The target is a bacteriocin from Desulfitobacteriaceae.

Target sequence: MKIRVSKKKTALLTLAMCSLLAFPAASYAETILVHASKSGAGYFISNWMEYKQASYSGSTEKLEYGFNTFLIHEDIAYAYSDGSRHAAKIVNGSGEHYGPWKWANEWSDLEVRHSGNTVNYYSVDWY

Starting nanobody (VHH) sequence: QVQLVESGGGLVQPGGSLRLSCAASGRLNYEYYRIALAWFRQAPGQGLEAVATISSTGSNIYYADSVKGRFTISRDNSKNTLYLQMNSLRAEDTAVYYCAAKTINPDFDTYWGQGTLVTVSS

In silico complex, binder last:
Amino acid sequence: MKIRVSKKKTALLTLAMCSLLAFPAASYAETILVHASKSGAGYFISNWMEYKQASYSGSTEKLEYGFNTFLIHEDIAYAYSDGSRHAAKIVNGSGEHYGPWKWANEWSDLEVRHSGNTVNYYSVDWY
Amino acid sequence: QVQLVESGGGLVQPGGSLRLSCAASGRLNYEYYRIALAWFRQAPGQGLEAVATISSTGSNIYYADSVKGRFTISRDNSKNTLYLQMNSLRAEDTAVYYCAAKTINPDFDTYWGQGTLVTVSS
């Protein structure tokens, strides 16, 4: 007995199941260009900025990262590359946050409301 | 070296609207001095109250509970100008309104304007 469910209905069910399963971050491969981290509540009391640089495939990758206390407590990441596409990324207590994707010679600026006692700061690219 | 000049204050009836502007000049044009901007106010006989703030990219905005839903902060980074749209004004909004700027660089103090008076009275 042939199944009466049309190919259209079967495709919709499969697509819906794939959509629910396929949206996790694992569908988006990314490359870490620069990484910095701060862990401990003492880092999230007064404002500060730090800087980190790395080389990636002949490009200079710059990351300015910090903590702002001017009325809003913010985790900060500013990412620059002289040769690659890139974006700033922050992982804090509220999850993953991405700045705008930028071409070479532009800054990707990310400012997110602070959460948690551990913050990871990145410049990333993806393919 | 940074100057902040507020404008747009005046007398308005309850329920009315005003738009404040703050023109920033000086070293605020340098990109490595990324700048959060804020409006503060001081009513007669009261302390200084934070009204609203906006992050350097405009992505994070704070409002005091007393103005939330009535006031809108915005910025135009191409003109180095901060705005406060004040709607549904009440007598309690009567104050001198100050523009403030803070760079994320910890070596720099908060910069303040001279203030603009807003009076809400029937």

Every structure here is a computed model, and every binding outcome is a prediction from those models rather than a measurement.

The first design made the swap A38D in CDR1 (numbering is sequential along each chain, not an antibody scheme). It was predicted to hinder binding relative to the starting nanobody, the initial baseline. A38 had rested against target F70, and with aspartate there the binder could not be placed reliably. A charged group probably pays too much to shed its water beside an aromatic ring.

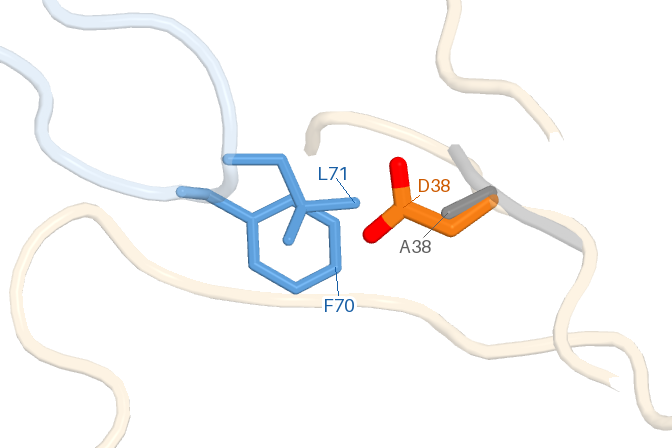
A38D laid onto the earlier pose near target F70 and L71, with the old side chain gray, the new one orange and target residues blue. In every panel, a dashed line is a polar contact in that particular model; some don't hold up in repeat predictions, and the text doesn't count them.

In the models, N60R in CDR2 was harmful to binding. N60 had lain against target E74, hydrogen bonding to it and to the backbone of target E111. Arginine might seem a natural partner for a glutamate, but it gave no dependable complex. Its length may have been incompatible with the close bonds that asparagine made.

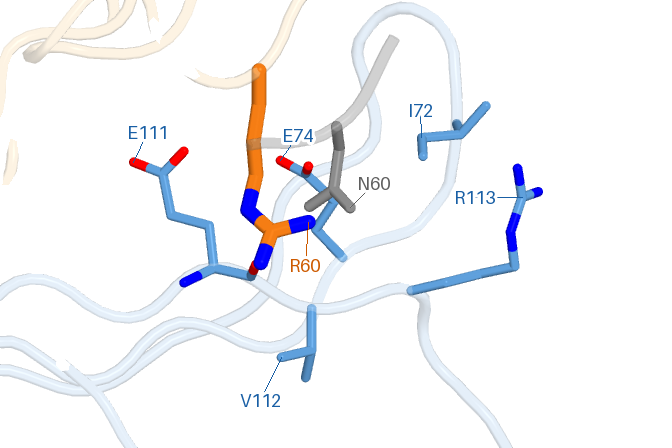
N60R with target I72, E74, E111, V112 and R113.

R34A in CDR1 came out as a likely setback. R34 had formed salt bridges with target E64 and D109 while leaning on Y78 and D109. Alanine has neither the charge nor the reach for that, which plausibly explains why no convincing binding mode emerged.

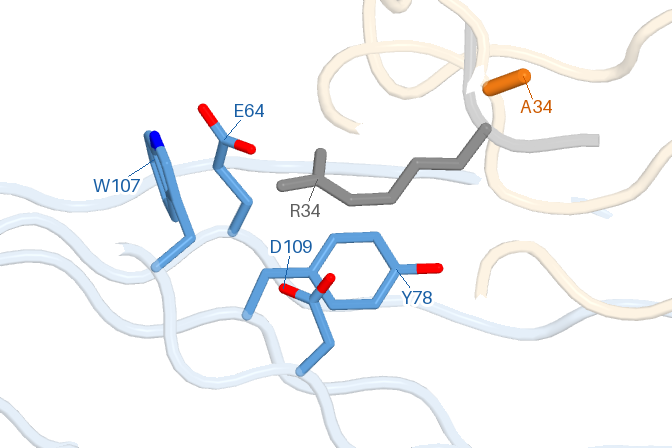
R34A with target E64, Y78, W107 and D109.

T53N in CDR2 was predicted to make the nanobody bind far better. Asparagine touched target L71 and I72 just as threonine had, so the contacts at that position don't explain the gain. Elsewhere, binder N60 picked up target I72, and binder P106 reached target N47 and M49, suggesting that the loops had settled differently. This design became the baseline.

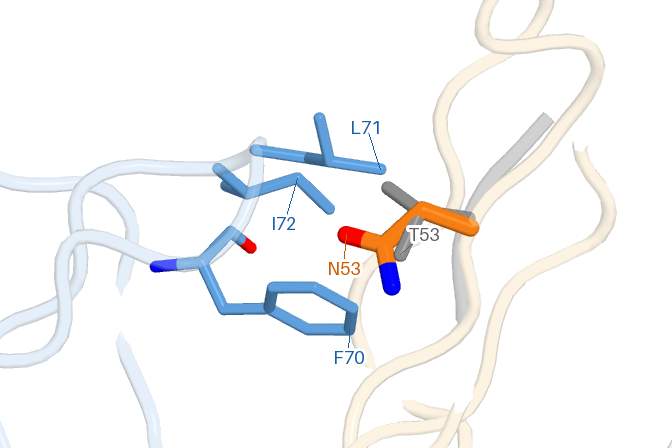
T53N with target F70, L71 and I72.

On that background, I104N in CDR3 hindered modelled binding. Isoleucine had nestled among target M49, N68, I76 and Y78, whereas asparagine kept only M49. Binder T57 also stopped packing against target E111. The patch around position 104 is largely hydrophobic, and a polar amide was probably a poor substitute for a branched hydrocarbon.

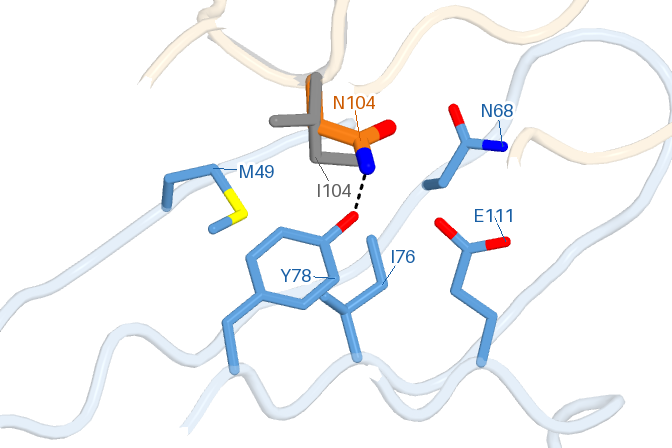
I104N with target M49, N68, I76, Y78 and E111.

For predicted binding, Y30N in CDR1 was inconsequential. Neither tyrosine nor asparagine made lasting contact with the target, so removing the ring apparently cost the interface nothing. The baseline kept Y30.

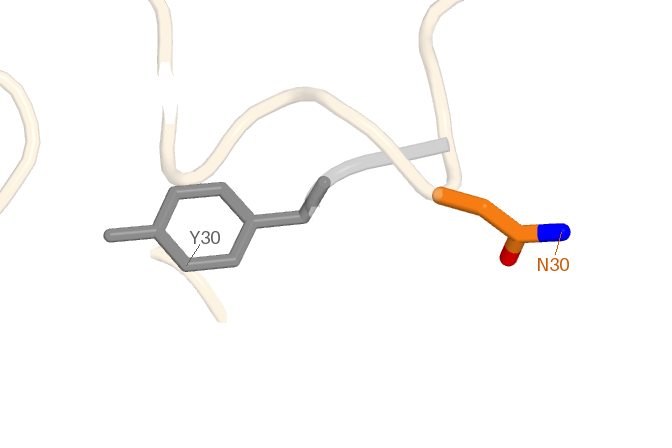
Y30N, with the old binder laid onto the new pose and no target residue close enough to draw.

Y30D, at the same position, was likely a wash. Aspartate also found no consistent partner on the target. Compared with A38D, this suggests that the price of a negative charge depends on whether it lands in the interface.

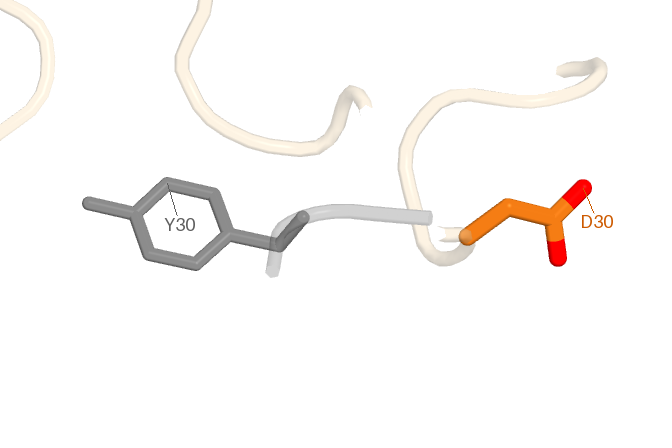
Y30D, with the old binder overlaid on the new pose and no target residue in drawing range.

The CDR2 swap T57G made the nanobody bind far worse in the predictions. T57 had sat against target D109 and E111, hydrogen bonding to E111 through both its backbone and its side chain. With glycine, the modelling found no trustworthy arrangement of the pair. Glycine removes the hydroxyl and methyl groups and frees the backbone, so it may have loosened the whole turn around target E111.

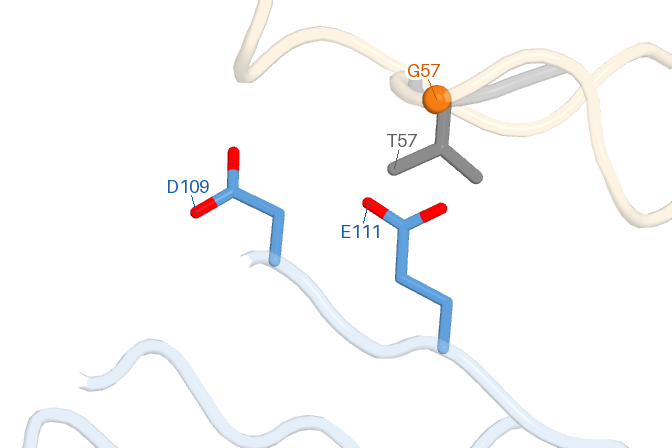
T57G with target D109 and E111.

K102E in CDR3 was computed to help binding. Lysine had only lain against target F70. Glutamate kept that contact and added hydrogen bonds to target N47 and N68, whose amides can donate to a carboxylate. Binder F108 also gained target N47, W48 and M49, while binder I104 let go of target M49 and N68, and binder S56 lost a hydrogen bond to target E111. The benefit could have come from the new bonds or from the wider shift in CDR3. K102E joined T53N in the baseline.

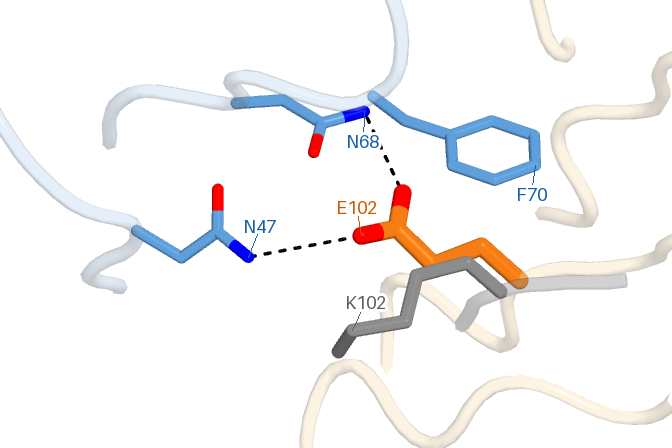
K102E with target N47, N68 and F70.

Next door in CDR3, T103V was beneficial for predicted binding. Neither residue held a contact with the target, so any effect was presumably indirect. Binder S56 regained its bond to target E111 and binder I104 met target Y78, although binder E102 lost its bond to target N47. Valine keeps threonine's branched shape with a methyl in place of the hydroxyl, which might favor a useful loop conformation. The swap was carried forward.

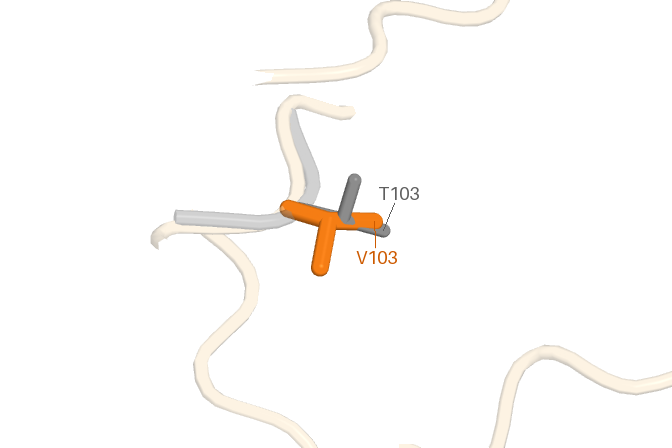
T103V, with no target residue near enough to show.

F108L, further along CDR3, was likely a major setback. Phenylalanine had covered target N47, W48, M49 and N68. Leucine stayed with N47, W48 and M49 but missed N68, and binder S56 lost a hydrogen bond to target E111. Those changes look modest for so large a drop, but a broad, flat ring may fit this surface more closely than leucine can.

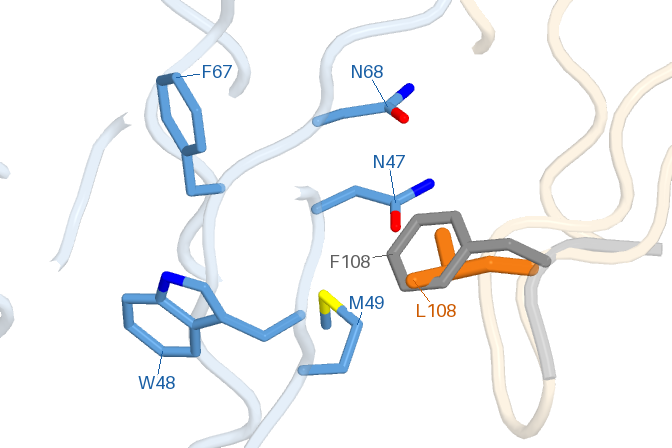
F108L with target N47, W48, M49, F67 and N68.

With Y33Q in CDR1, the nanobody was expected to bind about as well as the baseline. Neither side chain engaged the target persistently, despite being next to binder R34. Binder P106 gained a contact with target M49 without evident benefit, and the swap was not kept.

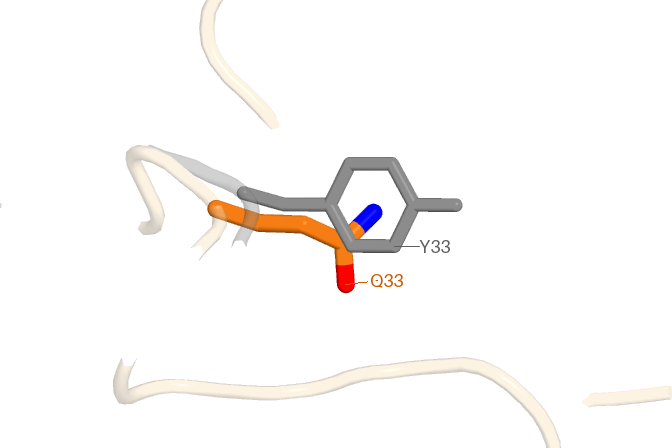
Y33Q, with no target residue close enough to appear.

A36I in CDR1 was predicted to hinder binding severely. Alanine had touched target F70, and isoleucine reached N68 as well. Binder F40 also met target F70, and binder N53 bonded to that residue's backbone. However, hydrogen bonds from binder E102 to target N68 and from binder S56 to target E111 disappeared. The extra bulk probably pushed a snug region out of register, so the added contacts did not amount to a better fit.

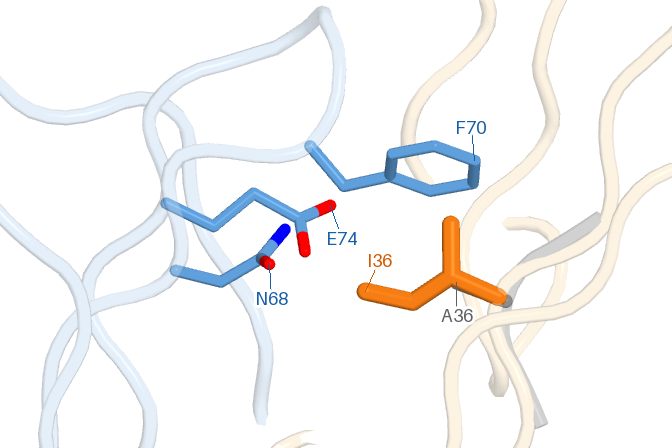
A36I with target N68, F70 and E74.

E102K, which restored the starting lysine in CDR3, was inconsequential for computed binding. Lysine kept the contact with target F70 but gave up the hydrogen bond to N68. Binder F40 gained target F70 and binder I104 gained target N68, while binder S55 lost its bond to target E111. Glutamate's earlier advantage was therefore not apparent with V103 present, perhaps because its bond to target N47 had already gone. The baseline retained E102.

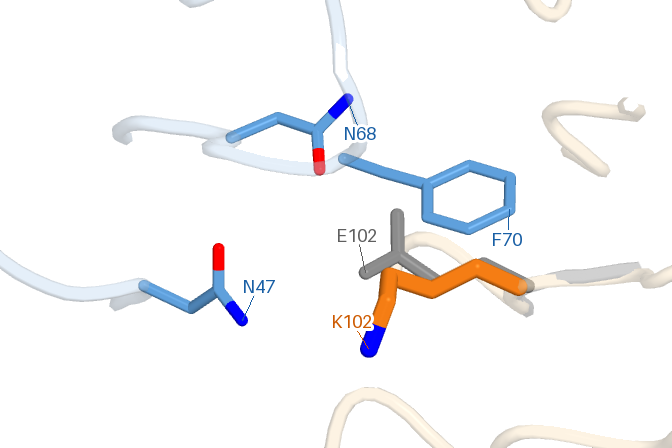
E102K with target N47, N68 and F70.

S55L in CDR2 was a predicted setback. Serine had hydrogen bonded to target E111, whereas leucine merely pressed against E74 and E111. Binder S59 and N60 lost their bonds to the target's E111 backbone and E74, respectively, and binder N53 came away from target I72. A bulky, greasy side chain seems to have disrupted this polar network.

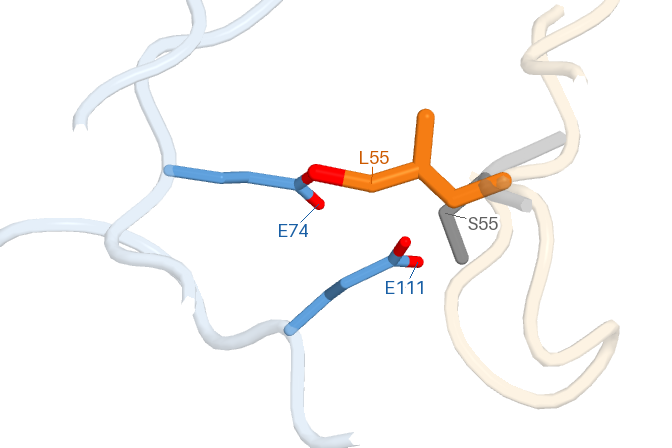
S55L with target E74 and E111.

The best design of the series combined T53N, K102E and T103V. It had a confidently modelled interface and was predicted to bind far better than the starting nanobody.

Final sequence: QVQLVESGGGLVQPGGSLRLSCAASGRLNYEYYRIALAWFRQAPGQGLEAVANISSTGSNIYYADSVKGRFTISRDNSKNTLYLQMNSLRAEDTAVYYCAAEVINPDFDTYWGQGTLVTVSS

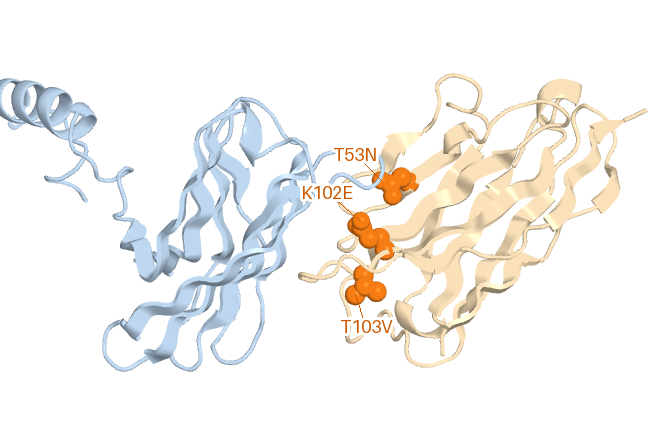
The whole final complex, with the target pale blue, the binder pale orange and the side chains that differ from the start as orange spheres.

For this target, the predictions favor a binder that meets the acidic residues with well-placed polar groups. That means arginine at binder position 34 for target E64 and D109, and the compact CDR2 hydrogen bonders S55, S56, T57, S59 and N60 around target E111 and E74. Leucine at 55, glycine at 57 and arginine at 60 are best avoided, as is trimming R34 to alanine.

Against the target's F70, L71 and I72 loop, the models favor small, uncharged residues at binder positions 36 and 38 and asparagine over threonine at 53, with binder F40, A50, Y62 and A100 completing the surface. Bulk at 36 and negative charge at 38 both fared poorly.

In CDR3, they favor hydrophobic I104 against target I76 and Y78, aromatic F108 over target N47, W48, M49 and N68, and valine at 103, apparently as indirect support. Once V103 is present, position 102 accepts glutamate or lysine. Binder positions 30 and 33 tolerated the swaps tried and look like the safest places to vary.